# Mutating a minibinder against a VapC toxin

The target is a type II toxin-antitoxin system VapC family toxin from an unclassified Sphingomonas.

Target sequence: MIVVDASLAVKWFLTEPDSNLALDLLERAEPDLCGPHFLGQEVCRALVAAANARRVEAVTARSAIRVWLARIESGQMPLHPVDWRMVQRATNIAIDLGHPLADCIYLALAIELDCELATCDAKFQAKASAVYPRVRLLSDFN

Starting binder sequence: SVEEEVLRLLDEMLDADPASPEFRELGRRAAEAIKRFQKERGLPDTSEEFLNKLNSVPPEEAYNVLIKSGMRYFLRVMRERQ

Folding the sequences together gives this model.
Amino acid sequence: MIVVDASLAVKWFLTEPDSNLALDLLERAEPDLCGPHFLGQEVCRALVAAANARRVEAVTARSAIRVWLARIESGQMPLHPVDWRMVQRATNIAIDLGHPLADCIYLALAIELDCELATCDAKFQAKASAVYPRVRLLSDFN
Amino acid sequence: SVEEEVLRLLDEMLDADPASPEFRELGRRAAEAIKRFQKERGLPDTSEEFLNKLNSVPPEEAYNVLIKSGMRYFLRVMRERQ
Repeated sequence: MIVVDASLAVKWFLTEPDSNLALDLLERAEPDLCGPHFLGQEVCRALVAAANARRVEAVTARSAIRVWLARIESGQMPLHPVDWRMVQRATNIAIDLGHPLADCIYLALAIELDCELATCDAKFQAKASAVYPRVRLLSDFN
Repeated sequence: SVEEEVLRLLDEMLDADPASPEFRELGRRAAEAIKRFQKERGLPDTSEEFLNKLNSVPPEEAYNVLIKSGMRYFLRVMRERQ
């Protein structure tokens, strides 16, 4: 089981650095990829933002969102609830690391599930690995 | 456009019952549209692989094939706009 964050999952739909690596991880690690419920909304937000910024055609963004939600609804992207105990852990980590809360929610879930966290953020990976060694960069899976 | 046709067909397949004849017909039409799109853009033809894989799995796995193929298609489309 591997928790993925929104910056990684967005690479499945938008051309960004390492998009091929993100797709390769999806193909090799399915069905072991998961995330918090919040991941569902965050990917949608990023796709809407890309359309609003004219980085992608609106019809393309709508279709990508449909594919994403179908993956969630079919169970191919398991999403887990984050309870208030995990939120408290995430806030403590965010304060201790001096890092935004959203990323630390993904970390708190990975700690709870006792699994790896895959991220594209090298600064976050370096900070977070001091607290939880199973945080890996997307680039390190190949 | 052929691009819009591919995206519309993928959308219709997401609303269709994977066990239905309608889903299989939409899959065939999507493969044909993908082939035309790829030929138009000078891209490698992956349409036969898509259709063969879609037809070789039981209905409960068909959405998985569709979703993965759609994600690769979105990446190809997005690369051309960057």

All structures and binding outcomes here are model predictions, not measurements.

## 1. Binder positions 3, 74 and 82

Leucine in place of Glu3, asparagine in place of Phe74 and threonine in place of Gln82 are predicted to be unfavorable for binding. The model cannot place this variant reliably. Losing the Phe74 ring, which lies against the target's Phe13, Ser63, Ala64 and Val67, is a plausible cause, but the mutations cannot be separated.

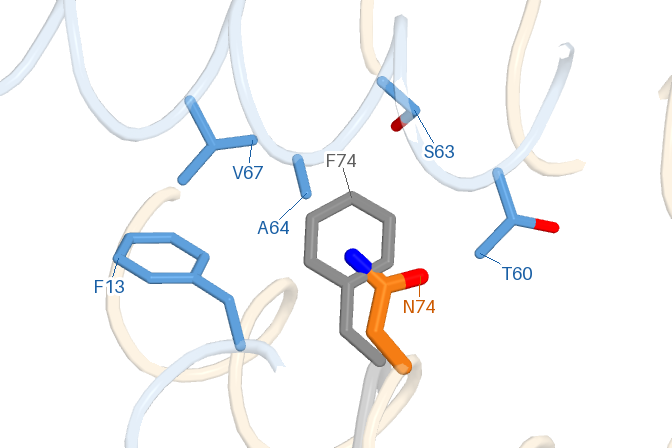
Asparagine in place of Phe74 near the target's Phe13, Ala64 and Val67, with the old side chain gray, the new one orange and target residues blue. In every panel, a dashed line is a polar contact in that particular model; the description keeps to bonds found in a majority of the models.

## 2. Binder positions 74 and 78

With tyrosine in place of Phe74 and histidine in place of Met78, the predicted interaction is undermined. Again no dependable pose emerges. Both mutations add polar atoms where the binder meets greasy groups, including the target's Val56 beside Met78. The starting design remains the incumbent.

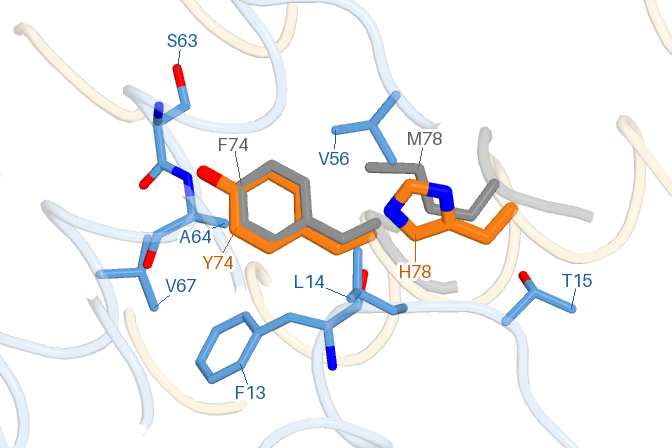
Tyrosine in place of Phe74 and histidine in place of Met78, near the target's Phe13, Val56 and Val67.

## 3. Binder positions 7, 30 and 81

This variant tries glutamate in place of Leu7, leucine in place of Ala30 and glutamine in place of Arg81; modelled binding rises. Glu7 gives up packing on the target's Val59 and hydrogen-bonds to its Thr60. Gln81 trades a salt bridge with the target's Glu57 for hydrogen bonds to that residue's backbone and to Thr60. Position 30 stays off the interface. The new hydrogen bonds may explain the gain, and all three mutations enter the incumbent.

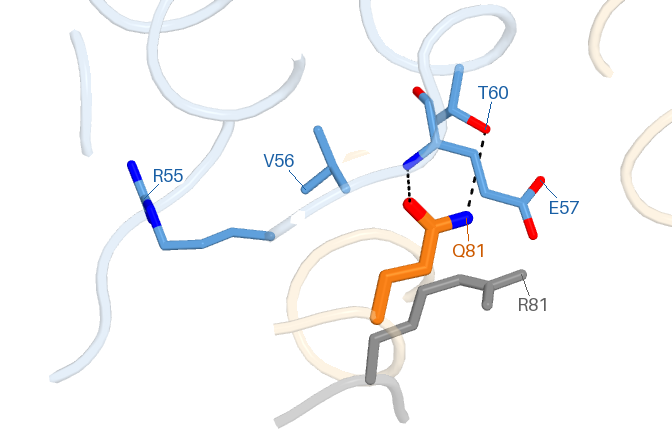
Glutamine in place of Arg81, with the target's Val56, Glu57 and Thr60.

## 4. Binder positions 15, 67 and 77

Against the incumbent, alanine in place of Asp15 and phenylalanine in place of both Ile67 and Val77 compute as strongly negative for binding. No reliable complex is found. Alanine cannot keep Asp15's salt bridge to the target's Arg66, and a ring may crowd Ile67's seat against the target's Val67, Ala70 and Arg71.

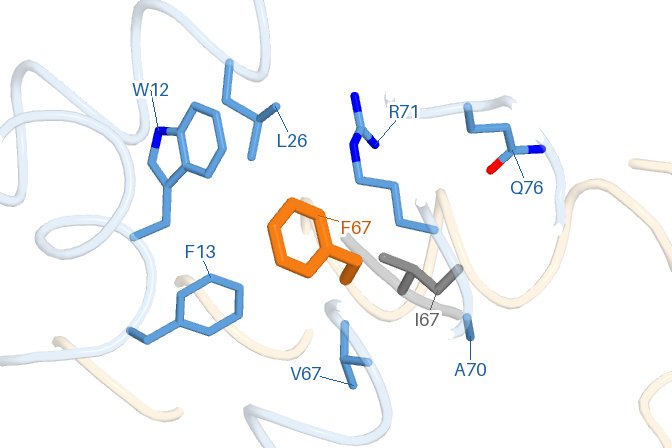
Phenylalanine in place of Ile67, near the target's Val67, Ala70 and Arg71.

## 5. Binder position 75

Phenylalanine in place of Leu75 is predicted to be favorable. Leucine touches the target's Ser19 and Leu23; the ring keeps both and also reaches Trp12 and Asn20. The broader side chain apparently fills this site better, and it is carried forward.

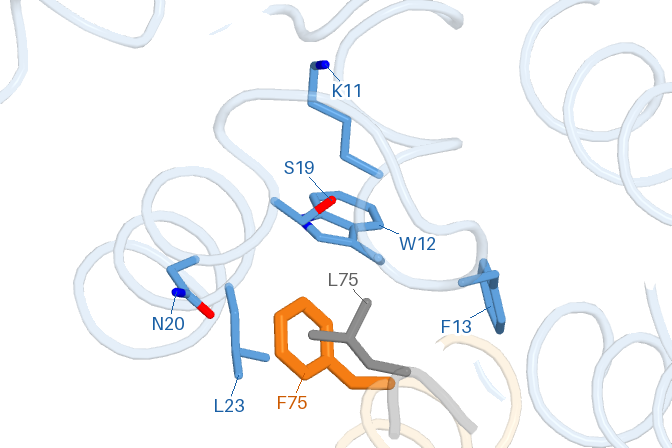
Phenylalanine in place of Leu75, among the target's Trp12, Ser19, Asn20 and Leu23.

## 6. Binder positions 64 and 68

With histidine in place of Asn64 and arginine in place of Lys68, the predicted interaction is reinforced. Like asparagine, His64 contacts the target's Gln76, but it adds a hydrogen bond to the target's Ser74 backbone. Arg68 forms a salt bridge with the target's Glu30, which lysine only grazes in the incumbent. Either could help, and both are kept.

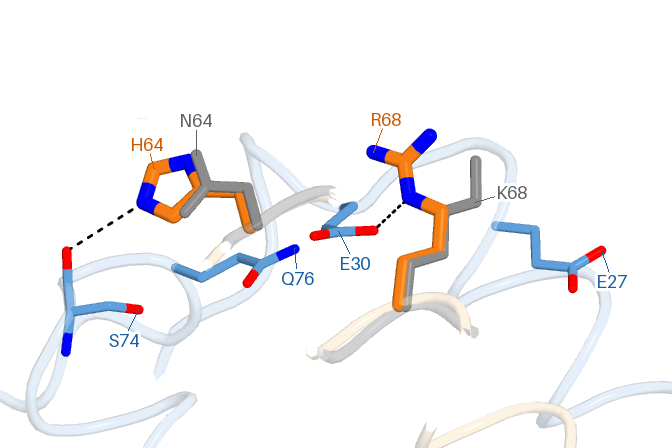
Histidine in place of Asn64 and arginine in place of Lys68, with the target's Glu30, Ser74 and Gln76.

## 7. Binder positions 7, 68 and 81

This variant tries arginine in place of Glu7, asparagine in place of Arg68 and arginine in place of Gln81; modelled binding drops sharply. Arg7 loses the hydrogen bond to the target's Thr60, and Arg81 makes no lasting contact. Neutral Asn68 hydrogen-bonds to the target's Glu30 and Arg71 but cannot form a salt bridge. These losses probably add up.

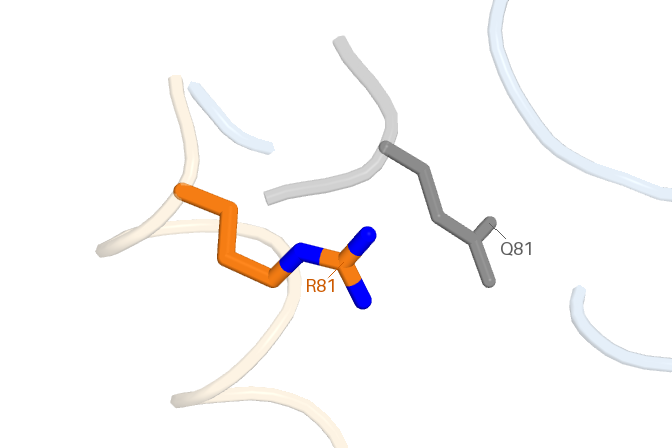
Arginine in place of Gln81, with the old binder laid onto the new pose and no target residue near enough to draw.

## 8. Binder position 37

Tryptophan in place of Phe37 computes as essentially flat for binding. Neither ring, on the binder's second helix, engages the target. Some contacts of binder His64 and Gln82 lapse without evident cost. The incumbent stays.

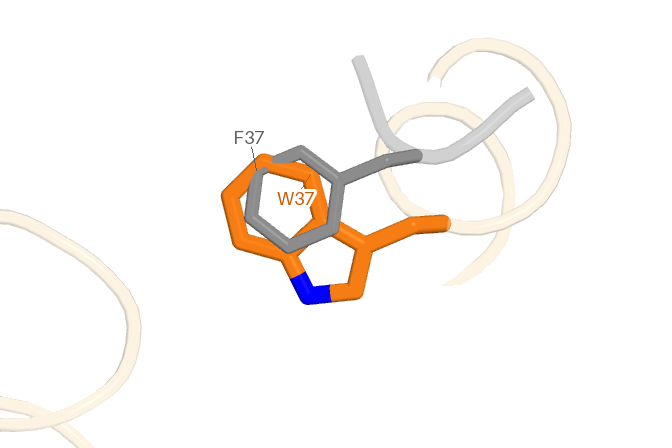
Tryptophan in place of Phe37, with no target residue in range.

## 9. Binder positions 14, 64 and 75

Methionine in place of Leu14, lysine in place of His64 and asparagine in place of Phe75 are predicted to be highly unfavorable. Met14 leaves the target's Arg66 and Val67, and Lys64 lacks histidine's hydrogen bonds. Asn75 bonds to the target's Lys11 backbone but abandons its Trp12, Ser19 and Asn20, probably a poor exchange for aromatic packing.

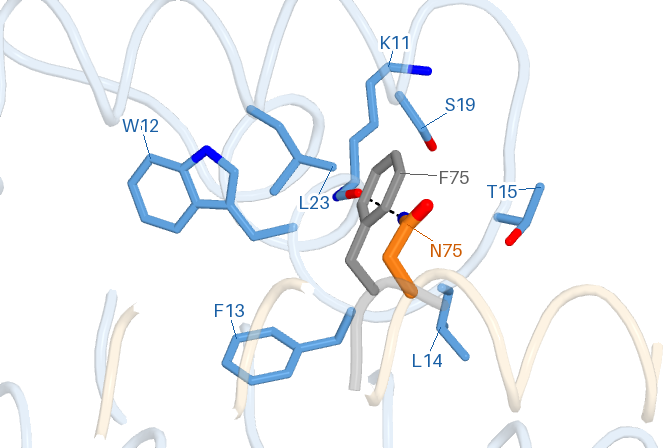
Asparagine in place of Phe75, near the target's Lys11, Trp12 and Leu23.

## 10. Binder position 66

With phenylalanine in place of Leu66, the predicted interaction is severely undermined. Neither residue holds the target, so direct contacts do not explain this. The ring may disturb the binder's own packing: elsewhere, its Leu14 loses the target's Val67 and its Asp11 loses a hydrogen bond to the target's Arg66.

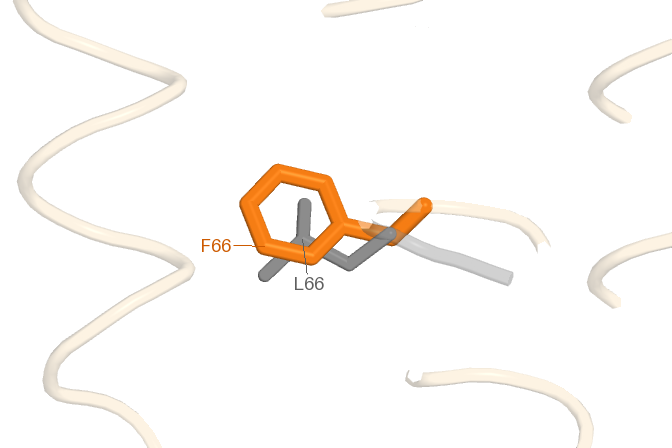
Phenylalanine in place of Leu66, with no target residue close enough to show.

## 11. Binder positions 63 and 78

This variant tries phenylalanine in place of Tyr63 and isoleucine in place of Met78; modelled binding drops. Either ring at 63 only brushes the target's Gln76. Ile78 gains the target's Leu14 but loses its Leu47 and Ala64, suggesting that a short, branched chain lacks methionine's reach. Binder His64 also loses its hydrogen bonds.

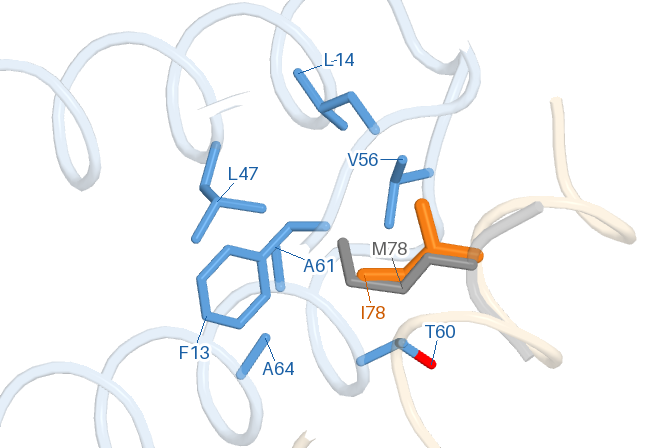
Isoleucine in place of Met78, near the target's Leu14, Leu47 and Ala64.

## 12. Binder positions 11, 68 and 74

Arginine in place of Asp11, glutamate in place of Arg68 and glutamine in place of Phe74 compute as strongly negative for binding. The pose is too uncertain to read. The charge reversals would put like charges opposite the target's Arg66 and Glu30, formerly salt-bridge partners, while glutamine removes the hydrophobic ring.

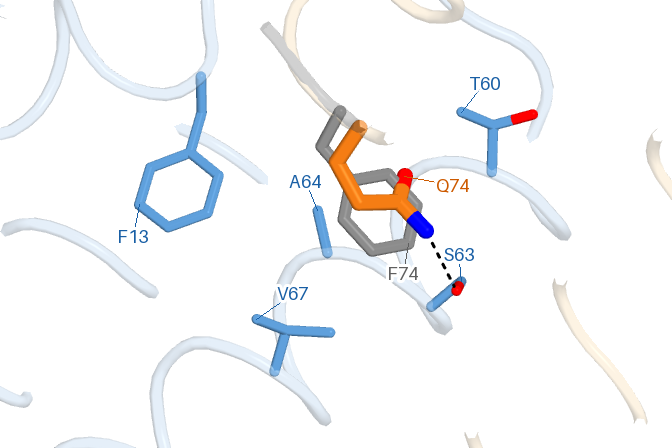
Glutamine in place of Phe74, near the target's Phe13, Ala64 and Val67.

## 13. Binder positions 7 and 78

Glutamine in place of Glu7 and phenylalanine in place of Met78 are predicted to be unfavorable. Gln7 preserves glutamate's contacts, and Phe78 keeps methionine's while adding the target's Ala61. These contacts do not explain the decline, although binder His64 again loses its hydrogen bonds.

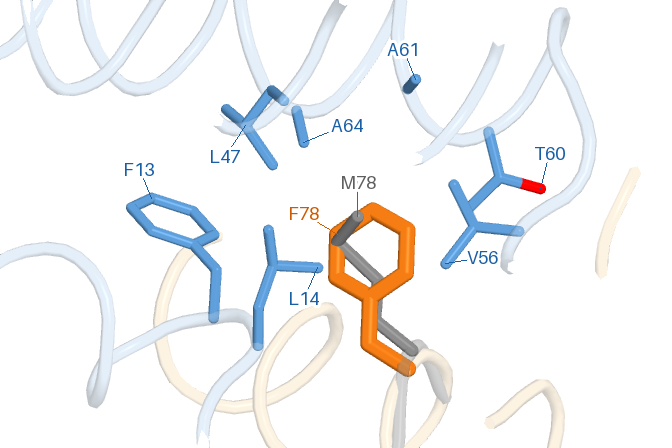
Phenylalanine in place of Met78, among the target's Phe13, Leu47, Val56 and Ala61.

## 14. Binder positions 68, 75 and 77

With phenylalanine in place of Arg68, methionine in place of Phe75 and isoleucine in place of Val77, the predicted interaction is greatly undermined. Phe68 exchanges the salt bridge for packing on the target's Leu23, Leu26 and Glu27. Met75 loses the target's Trp12 and Asn20, while position 77 remains marginal. The new packing apparently cannot replace the lost charge and ring.

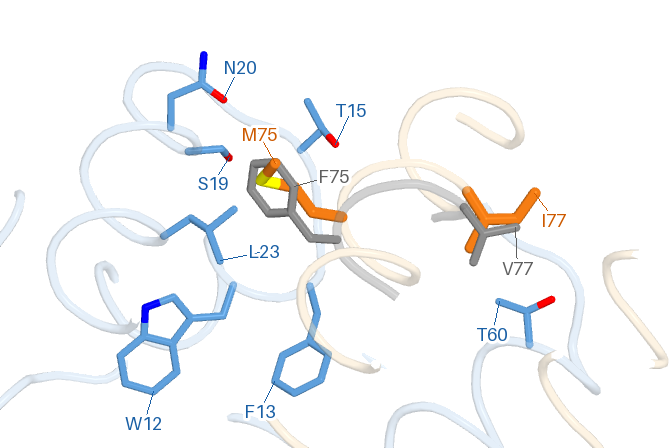
Methionine in place of Phe75 and isoleucine in place of Val77, near the target's Trp12, Leu23 and Thr60.

## 15. Binder position 74

This variant tries tyrosine in place of Phe74 alone; modelled binding drops steeply. The ring still meets the target's Thr60, Ser63, Ala64 and Val67 but loses its Phe13, and binder Glu7 disengages. Only a hydroxyl has been added, so the site probably cannot accommodate its bulk or polarity.

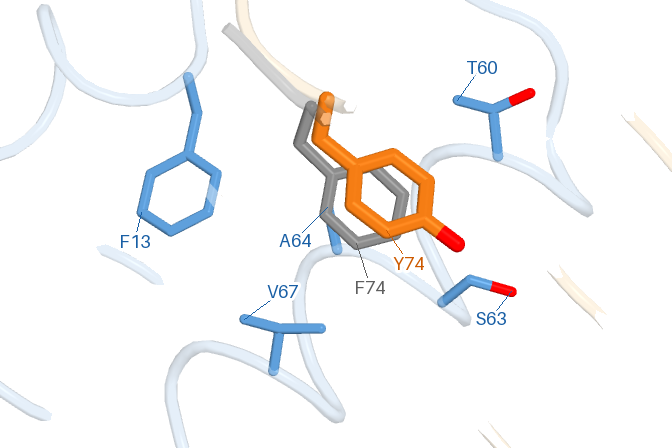
Tyrosine in place of Phe74, with the target's Phe13, Thr60, Ala64 and Val67.

## 16. Binder positions 66, 70 and 76

Phenylalanine in place of Leu66, alanine in place of Gly70 and leucine in place of Arg76 compute as positive for binding. Ala70 packs against the target's Val67, which glycine scarcely reaches, and alanine generally steadies helices. Positions 66 and 76 stay off the interface. Binder Phe75 gains the target's Phe13 and Leu14, while binder Glu7 lets go. Since Phe66 alone is harmful in variant 10, one or both companions presumably offset or accommodate it. All three enter the incumbent.

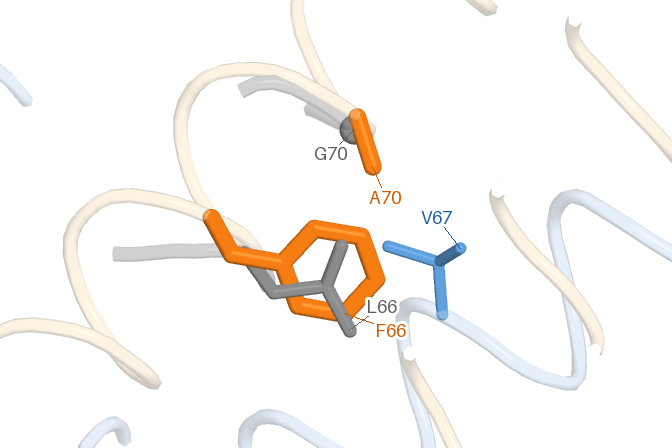
Alanine in place of Gly70 and phenylalanine in place of Leu66, with the target's Val67.

## 17. Binder positions 64, 78 and 81

Asparagine in place of His64, tryptophan in place of Met78 and phenylalanine in place of Gln81 are predicted to be very unfavorable. Asn64 still contacts the target's Gln76. Trp78, perhaps too bulky, loses the target's Thr60 and Ala64. Phe81 hardly meets the target, and its ring cannot replace glutamine's hydrogen bonds.

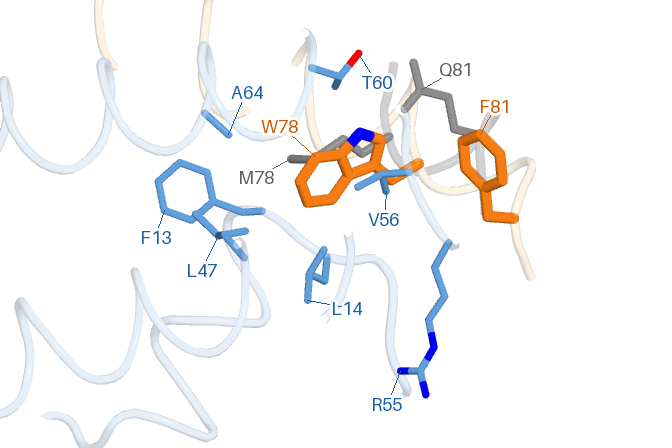
Tryptophan in place of Met78 and phenylalanine in place of Gln81, near the target's Phe13, Val56 and Thr60.

## 18. Binder position 82

With methionine in place of Gln82, the predicted interaction is essentially undisturbed. This terminal residue trades hydrogen bonds with the target's Thr15 and Arg55 backbones for packing on its Leu14, Arg55 and Val56. The exchange seems even, and the incumbent keeps glutamine.

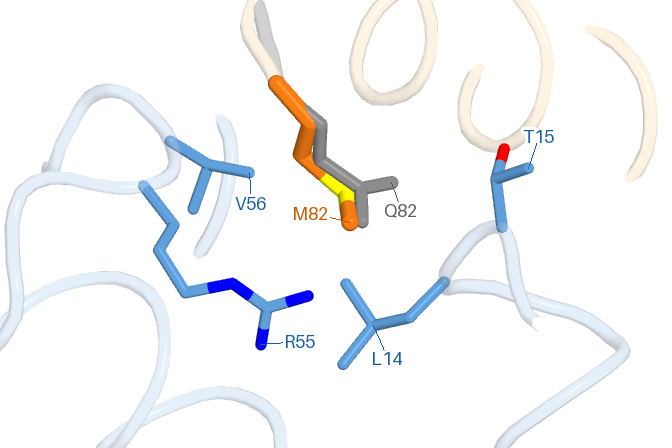
Methionine in place of Gln82, with the target's Leu14, Thr15, Arg55 and Val56.

## 19. Binder positions 15 and 74

This variant tries glutamate in place of Asp15 and glycine in place of Phe74; modelled binding falls sharply. Despite keeping the charge, Glu15 misses the salt bridge to the target's Arg66. Glycine removes all the ring's packing and may also loosen the helix. Neither is kept.

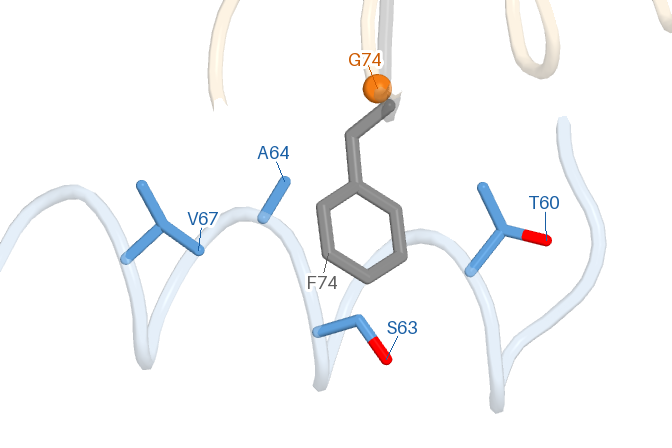
Glycine in place of Phe74, opposite the target's Thr60, Ser63, Ala64 and Val67.

## What the target wants

The best design is variant 16, which also carries the mutations of variants 3, 5 and 6. It is predicted to bind far better than the start, with a confidently modelled interface.

Final binder sequence: SVEEEVERLLDEMLDADPASPEFRELGRRLAEAIKRFQKERGLPDTSEEFLNKLNSVPPEEAYHVFIRSAMRYFFLVMREQQ

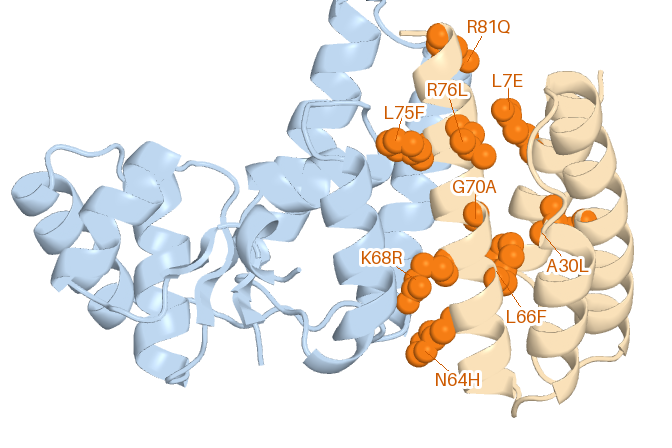
The final complex, with the target pale blue, the binder pale orange and side chains that differ from the start as orange spheres.

The predictions favor a hydrophobic face on the binder's fourth helix. Phe74 covers the target's Ala64 and Val67, Phe75 spans its Phe13 to Leu23 patch, and flexible Met78 reaches its Leu47 and Val56. Binder Leu14, Ile67, Ala70 and Met71 extend the packing. Single mutations support phenylalanine at 74 and 75; the case for the others rests on contacts and combined mutations.

Around this face, the predictions favor matched polar groups: aspartates at binder positions 11 and 15 for the target's Arg66, arginine at 68 for its Glu30, histidine at 64 beside its Gln76, and glutamine at 81 for its Glu57 backbone and Thr60. Binder positions 37 and 82 tolerate the substitutions tried.

The predictions disfavor variants that add polarity at 74 or 75, replace Met78 with a ring or branched chain, or break the salt bridges. They also caution against adding bulk at 66 on its own, even though that position makes no steady contact with the target.